The target was a bacterial DUF4160 domain-containing protein, possibly just one domain of it: MPRISMFFGIVVYMYYDDHKPPHFHASYEGLEAMFDFEGNLIKGFMLIRAQKLIKEWCSLHKKELKENWESARESKPLNWVEPLR

The starting binder was a 118-residue nanobody: EVQLQESGGGLVQAGGSLRLSCAASGSTSSIKNTGWYRQAPGKQREVVAVILDNGRTDYVDSVKGRFTISRDNAKNTVYLQMNSLKPEDTAVYYCNVHLRRPGLANEWGKGTLVTVSS

Structure prediction before any mutation:
Amino acid sequence: MPRISMFFGIVVYMYYDDHKPPHFHASYEGLEAMFDFEGNLIKGFMLIRAQKLIKEWCSLHKKELKENWESARESKPLNWVEPLR
Amino acid sequence: EVQLQESGGGLVQAGGSLRLSCAASGSTSSIKNTGWYRQAPGKQREVVAVILDNGRTDYVDSVKGRFTISRDNAKNTVYLQMNSLKPEDTAVYYCNVHLRRPGLANEWGKGTLVTVSS
Repeated sequence: MPRISMFFGIVVYMYYDDHKPPHFHASYEGLEAMFDFEGNLIKGFMLIRAQKLIKEWCSLHKKELKENWESARESKPLNWVEPLR
Repeated sequence: EVQLQESGGGLVQAGGSLRLSCAASGSTSSIKNTGWYRQAPGKQREVVAVILDNGRTDYVDSVKGRFTISRDNAKNTVYLQMNSLKPEDTAVYYCNVHLRRPGLANEWGKGTLVTVSS
């Protein structure tokens, strides 16, 4: 599973064989959740601080997230997305 | 499986209080973590408060000091006590449970409307 970013202890990754709707996974402090590209939690559980940071990050990188999703569907390499600062 | 029923919503004047309940039934021993979320008209759903299986709680900044999440395990019910309500708290409130199952399983309630008038 390729990591596509990492910031503030949050690891973001995207699977090649994942189902719709478009989403990514994040892990933080042993917790895992799935998010849409607006940063909304879809499944799993995540602490509120991490949810806030993920939503902020998504607002800056929605285009790169969509491009990685399309690349994953085509079995192409995924690109690193600039971490939240 | 797990079914959730929210209650306690309604119309209240600014400065007032409401207590929301999220009653769980079915396989309630599978519930690990519980959260309250809200969605205002035209806005994205946002997390409001969470309570973990170990009892730890957390809140979004805009409700700290006004809202309290609590759990009564004997009743399989999680509460959200909402004090000092503001018009900006107007939303449909949903409870969400994170289950002890593989695959990141969750159940959502149907929601309860809270309207805060000025």

The site centered on a target loop running through K43, G44, F45 and L47 into the helical residues I48 and Q51, with the strand residues E32, A33 and M34 alongside. The nanobody gathered N33 (CDR1), V50 and L52 (CDR2) and H98 (CDR3) around F45, while its L104 lay against the strand. From its framework, V47 rested on I48 and Q51, and Y37 and Q44 hydrogen-bonded to Q51 and E38, respectively.

Every structure and binding effect described here is a computational prediction, not a measurement. Residues are numbered sequentially along each chain. Each design was compared with the reference, the best design up to that point.

## Design 1

V50->W/D58->V changed two CDR2 residues: V50 sat against target F45 and I48, and D58 grazed I48. The calculation strongly disfavored the pair. No reliable pose emerged, so any explanation is tentative, but tryptophan may have been too bulky for the space valine filled.

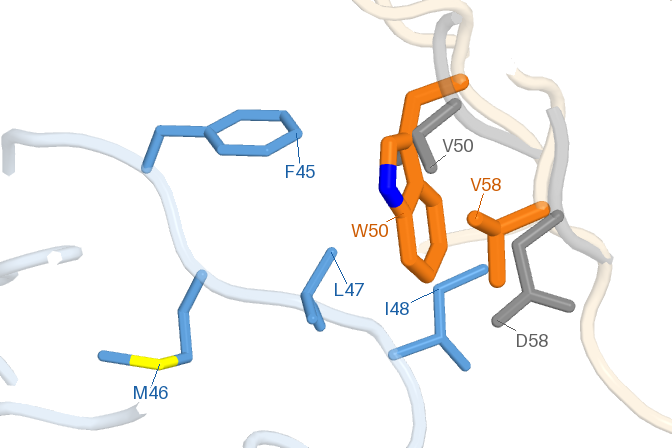
V50->W/D58->V overlaid on the reference pose near target F45, L47 and I48, with old side chains gray, new ones orange and target residues blue. Dashes in these pictures mark polar contacts in a single prediction; the description keeps to bonds found in a majority of the models.

## Design 2

In R56->F/N106->H, the CDR2 arginine had no consistent partner, while N106 in CDR3 touched target K43 and G44 and hydrogen-bonded to the G44 backbone. The modelled interaction got weaker. H106 bonded to the backbone of target I42 instead and left G44, while F56 only brushed L47. The phenylalanine apparently gained little to offset that shift.

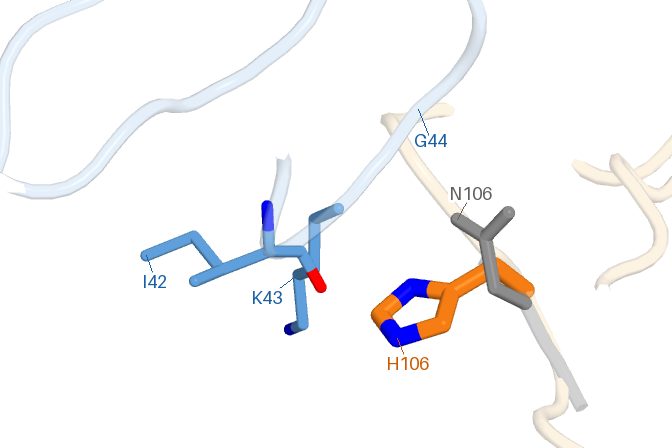
N106->H beside target I42, K43 and G44.

## Design 3

D58->T/G103->E altered two peripheral residues, which lightly touched target I48 and K43, respectively. These edits were expected to hurt badly, and the binder could not be placed with confidence. A glutamate near a lysine looks attractive, but the glycine may have allowed a CDR3 shape that other residues adopt less easily.

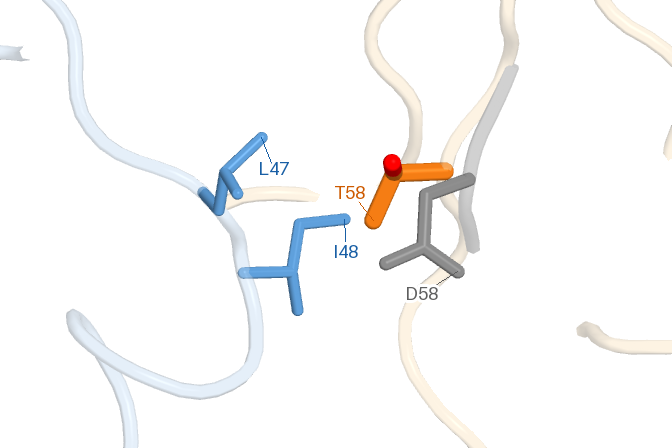
D58->T overlaid on the reference pose near target L47 and I48.

## Design 4

N33->T/L52->I/H98->T replaced three residues that met target F45, with H98 also reaching G44. Predicted affinity was sharply reduced, and no trustworthy pose remained. All three replacements branch close to the backbone, which may have distorted the cradle around the phenylalanine ring.

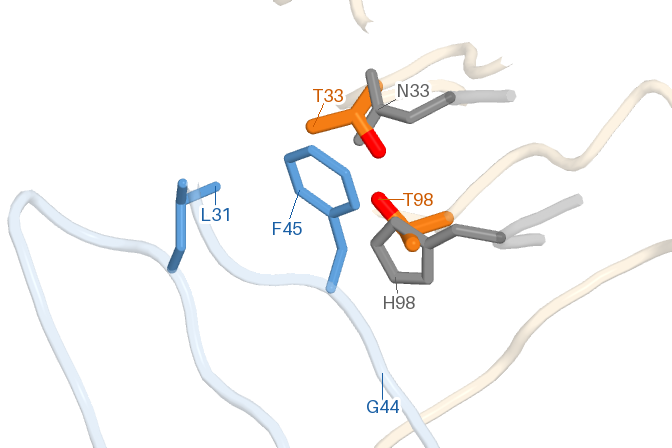
H98->T and N33->T near target L31, G44 and F45.

## Design 5

T34->M/N106->A changed a CDR1 threonine with no regular target contact and the asparagine bonded to the target G44 backbone. The calculation favored this design, and it became the reference.

A106 still touched G44, though without the hydrogen bond, and the binder's new M34 just reached F45. Binder Q44 gained contact with target N40, while H98 lost G44. These contacts do not readily explain the gain, but the hydrogen bond was evidently dispensable here.

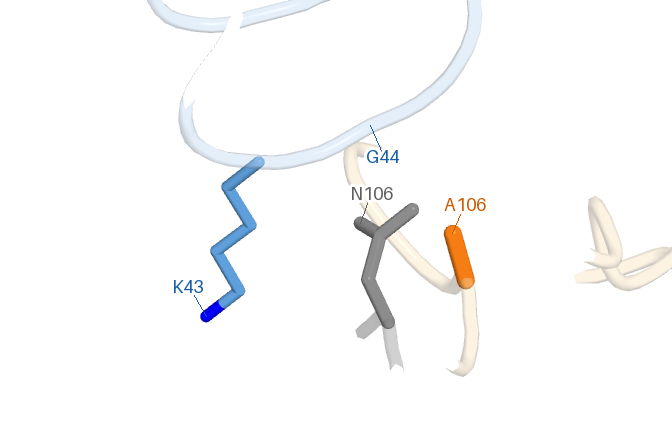
N106->A beside target K43 and G44.

## Design 6

R56->H/H98->Y edited an arginine that now formed a salt bridge with target E29, along with the histidine against F45. The modelled interaction became much weaker, with no dependable pose. Histidine is shorter than arginine and mostly neutral, so it probably could not keep the salt bridge, although the two edits cannot be judged separately.

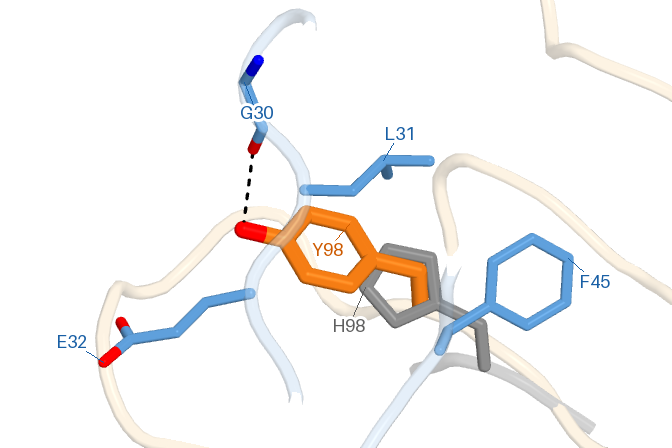
H98->Y near target G30, L31, E32 and F45.

## Design 7

Next came V50->D/D58->W/H98->Y. V50 lay on target F45 and I48, D58 skimmed I48 and R49, and H98 touched F45. The combination was heavily disfavored by the calculation and yielded no convincing pose. A short, charged aspartate against hydrophobic side chains is one plausible cause, and the bulk of tryptophan at 58 is another.

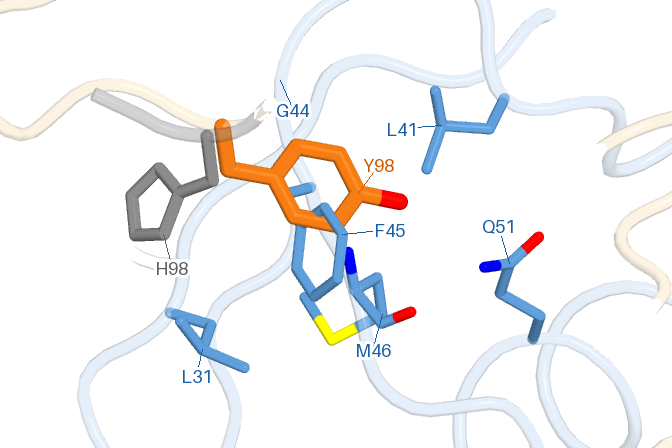
H98->Y overlaid on the reference pose near target L31, G44 and F45.

## Design 8

V50->E/A105->V/A106->N replaced the valine against target F45 and I48, a CDR3 alanine with no lasting contact, and the alanine on G44. Together they were expected to enhance affinity, and all three went into the new reference.

E50 gave up F45 but lay along L47 and I48, hydrogen-bonding to the I48 backbone. Glutamate's extra length may let it supply both carbon surface and a well-placed polar tip. The restored N106 recovered its bond to target G44, while V105 made no consistent contact.

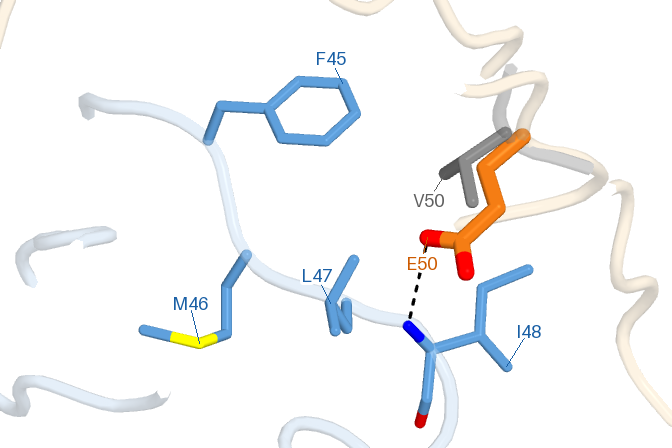
V50->E beside target F45, M46, L47 and I48.

## Design 9

E50->N/L104->K changed that glutamate on target L47 and I48, plus the CDR3 leucine covering target E32, A33, M34 and K43. The pair was expected to hurt considerably.

K104 kept those contacts and added a salt bridge to E32 and a backbone hydrogen bond to G44. N50, however, touched only F45, and binder D61 lost a salt bridge to target K52. The new bonds may not have repaid the loss at 50 or the cost of partly burying a lysine.

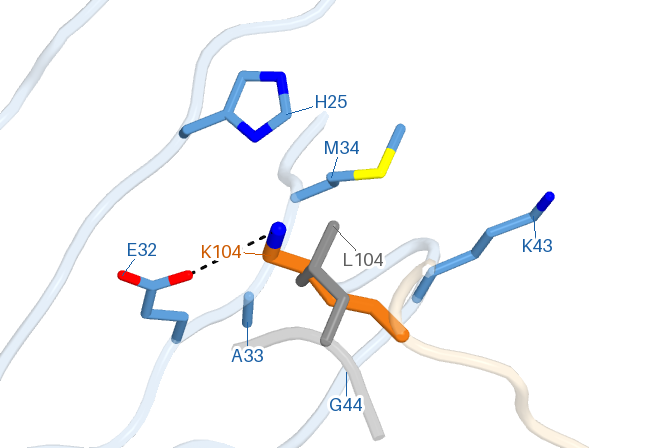
L104->K among target E32, A33, M34, K43 and G44.

## Design 10

E50->V/D53->S/L104->R edited the same two contact residues and a CDR2 aspartate with no regular partner. The modelled interaction weakened greatly. V50 returned to target F45 and I48 but missed L47, and neither S53 nor R104 held a contact. Losing the leucine's cover of the target strand probably mattered, and a regained salt bridge from binder R56 to E29 did not compensate.

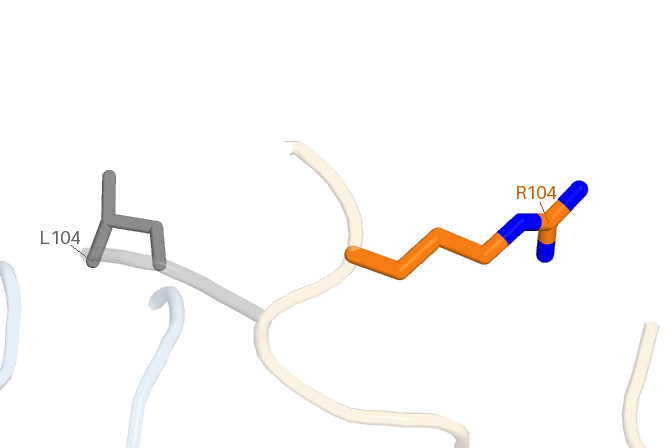
L104->R with the reference overlaid on the new pose, and no target residue close enough to draw.

## Design 11

In N33->S/Y59->I, the asparagine rested on target F45 and the CDR2 tyrosine grazed I48. The calculation disfavored the design by a wide margin. Both replacements kept those contacts, but binder E50 lost target L47 and D61 lost K52, while new hydrogen bonds formed to target Q51 and K55. This suggests that the smaller side chains let the binder settle differently.

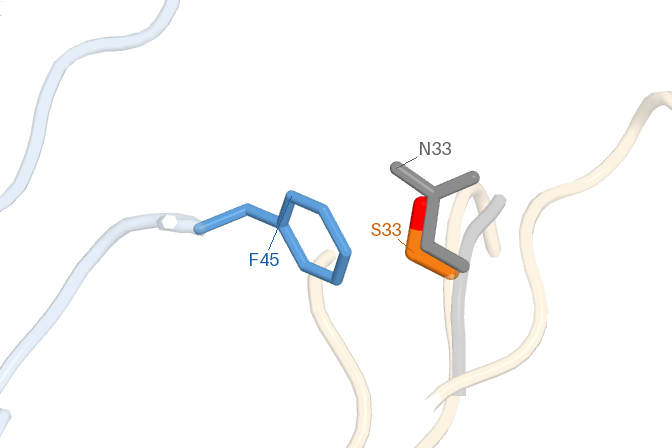
N33->S beside target F45, with the reference overlaid on the new pose.

## Design 12

M34->N/H98->L/L104->R changed the binder methionine at the edge of target F45, the histidine on L31 and F45, and the leucine over the strand. They were expected to reduce affinity substantially. N34 still skimmed F45, but L98 lost L31, and R104 kept only E32, now through a salt bridge. One charge pair seemed a poor trade for broad packing.

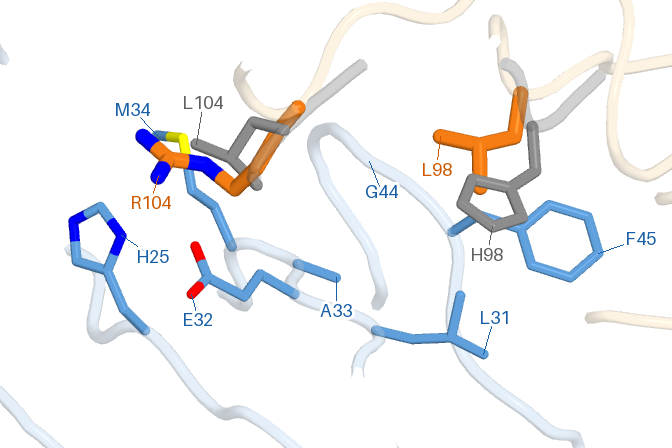
L104->R and H98->L near target L31, E32, A33, M34 and F45.

## Design 13

E50->L/H98->Y replaced the glutamate on target L47 and I48 and the histidine on L31 and F45. The modelled interaction got stronger, making this the reference.

L50 touched F45, L47 and I48 together, probably a good hydrophobic match, and Y98 lay against G44 and F45. Binder R56 took over contact with L47 from L52, and framework R45 gained hydrogen bonds to target L41 and K55, though the D61 salt bridge disappeared. H98->Y had also appeared in designs 6 and 7, so its accompanying edits evidently mattered.

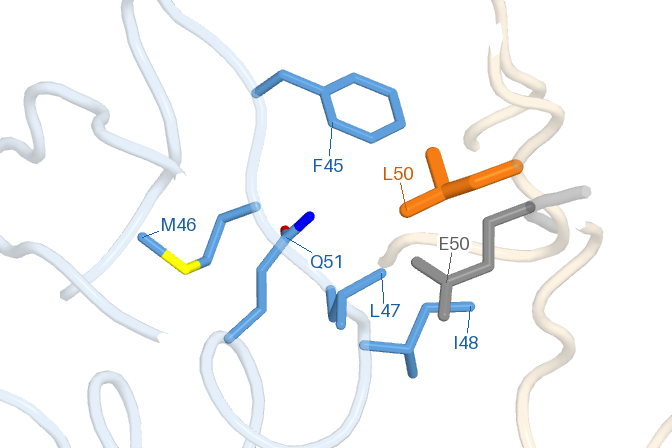
E50->L beside target F45, L47, I48 and Q51.

## Design 14

R56->I/D58->A altered two CDR2 residues that were now engaged: R56 lay on target L47, and D58 touched I48 and hydrogen-bonded to its backbone. A large loss of affinity was predicted, and the pose became uncertain. Alanine's side chain cannot make that bond, and isoleucine may lack arginine's reach.

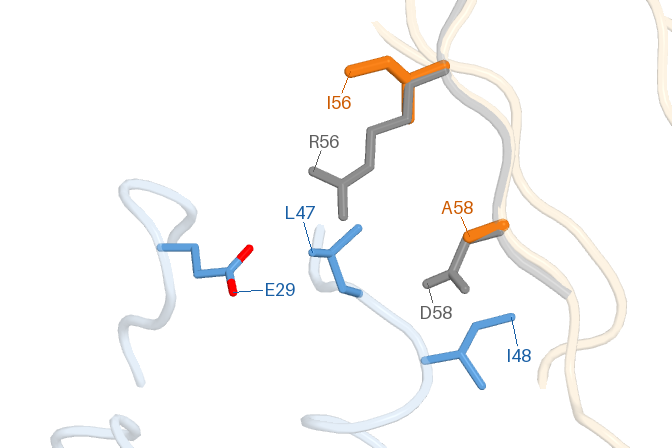
D58->A and R56->I overlaid on the reference pose near target E29, L47 and I48.

## Design 15

N33->L/Y59->R revisited the asparagine on target F45 and the tyrosine at the fringe of I48. The calculation weighed heavily against it. Both new residues kept the old contacts, and binder R56 slipped off target L47, a small change that leaves the size of the drop unexplained.

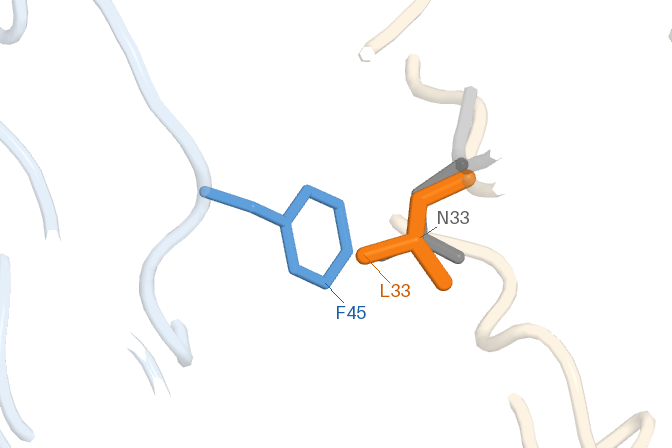
N33->L beside target F45.

## Design 16

L50->P/R56->K/Y59->V changed the leucine spanning target F45, L47 and I48, the arginine on L47, and the tyrosine grazing I48. The modelled interaction was far weaker. Neither P50 nor K56 held L47, V59 still brushed I48, and binder D58 lost its hydrogen bond. Proline may also have disturbed the strand leading into CDR2.

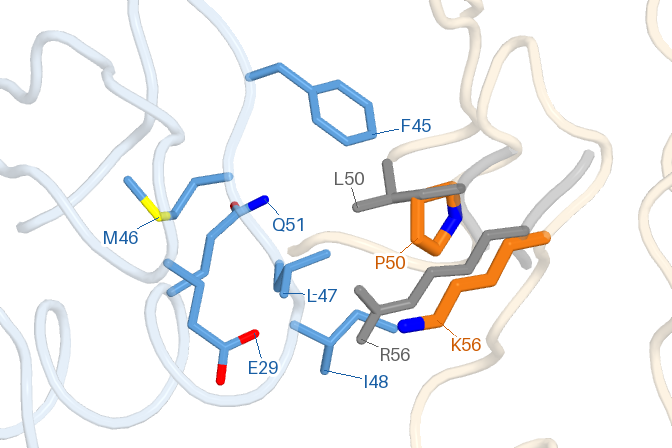
L50->P and R56->K near target E29, F45, L47 and I48.

## Design 17

L50->V/Y98->E edited the same leucine and the tyrosine over target G44 and F45. The edits were expected to do serious harm. V50 no longer reached L47, and E98 kept only F45. Valine was probably too short, while glutamate put a charge where an aromatic ring had packed.

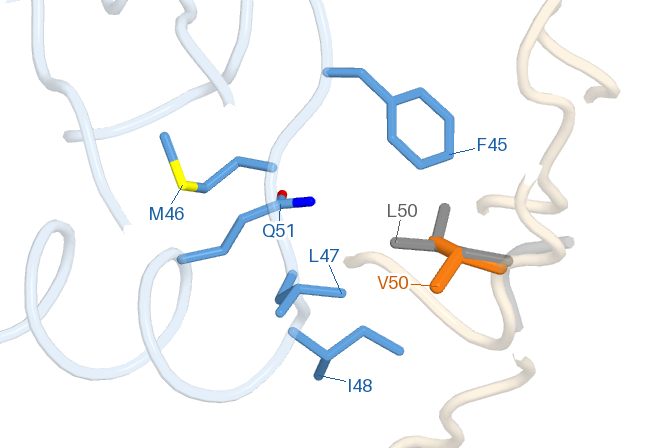
L50->V beside target F45, L47, I48 and Q51.

## Design 18

M34->Q/L50->V/L104->T replaced the binder methionine skimming target F45 and the two leucines, one on F45, L47 and I48, the other on the strand, K43 and G44. The calculation strongly disfavored the result. Q34 still grazed F45, but V50 missed L47 and T104 left the strand. Binder R56 also lost L47, and D58 its hydrogen bond. Shortening both leucines likely loosened two patches at once.

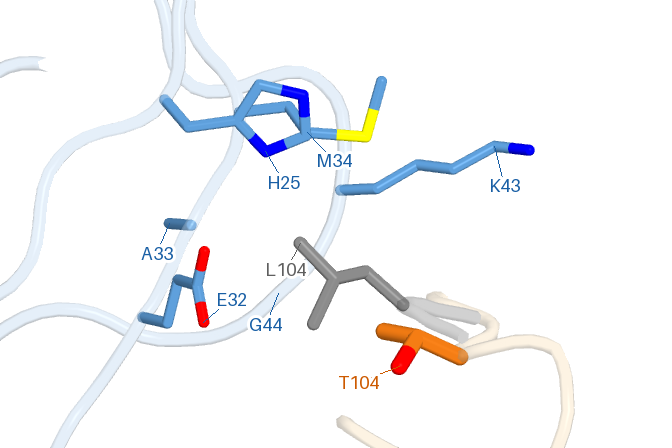
L104->T near target E32, A33, M34, K43 and G44.

## Design 19

N33->D/Y98->S changed two residues on target F45, the tyrosine also covering G44. This was expected to reduce affinity. Both replacements still touched F45, but S98 lost G44, and binder Q44 and R45 lost hydrogen bonds to target E38, L41 and K55. Removing the ring may have shifted the binder enough to break those distant bonds.

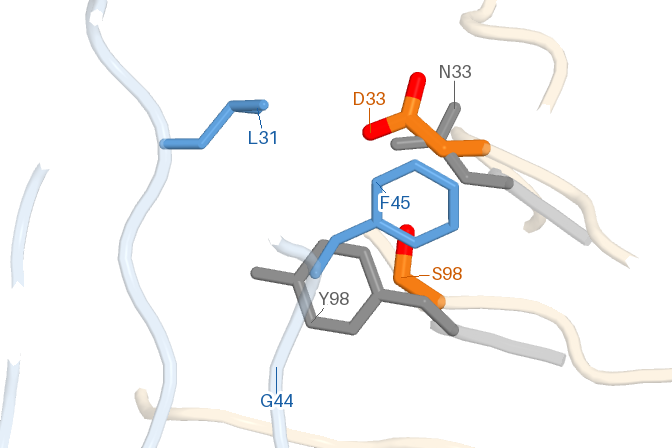
Y98->S and N33->D near target L31, G44 and F45.

## The final design

The best overall was design 13, which carried T34->M/V50->L/H98->Y/A105->V relative to the start. Its modelled interaction was much stronger than the starting one, and its interface was predicted with confidence.

Its sequence: EVQLQESGGGLVQAGGSLRLSCAASGSTSSIKNMGWYRQAPGKQREVVALILDNGRTDYVDSVKGRFTISRDNAKNTVYLQMNSLKPEDTAVYYCNVYLRRPGLVNEWGKGTLVTVSS

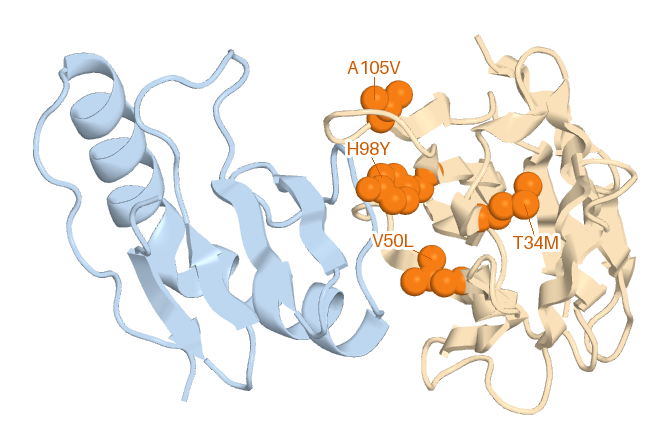
The final complex, with the target pale blue, the binder pale orange and side chains that differ from the start as orange spheres.

## What this target wants

Because edits always came in groups, no single one can take the credit. The predictions favor a close fit around target F45, L47 and I48. Binder position 50 did best with enough reach to touch L47, as glutamate and leucine had, and leucine covered all three. Around F45, the favored arrangement was an aromatic Y98 beside the original N33 and L52.

In CDR3, the predictions favor leucine at 104 against the target strand; designs with lysine, arginine or threonine there fared much worse, even with a salt bridge to E32. N106 supplied a useful-looking but dispensable hydrogen bond to target G44. At the rim, they favor keeping R56 on target L47, D58 bonded to the I48 backbone, and Y59, since every design that changed one of these lost ground. Framework Y37, Q44 and R45 added hydrogen bonds, and V47 and V60 packed against target I48, though none was edited.

The calculations argue against very bulky, short polar or proline residues at 50, against small or acidic ones at 98, and against giving up hydrophobic packing for a new charge pair.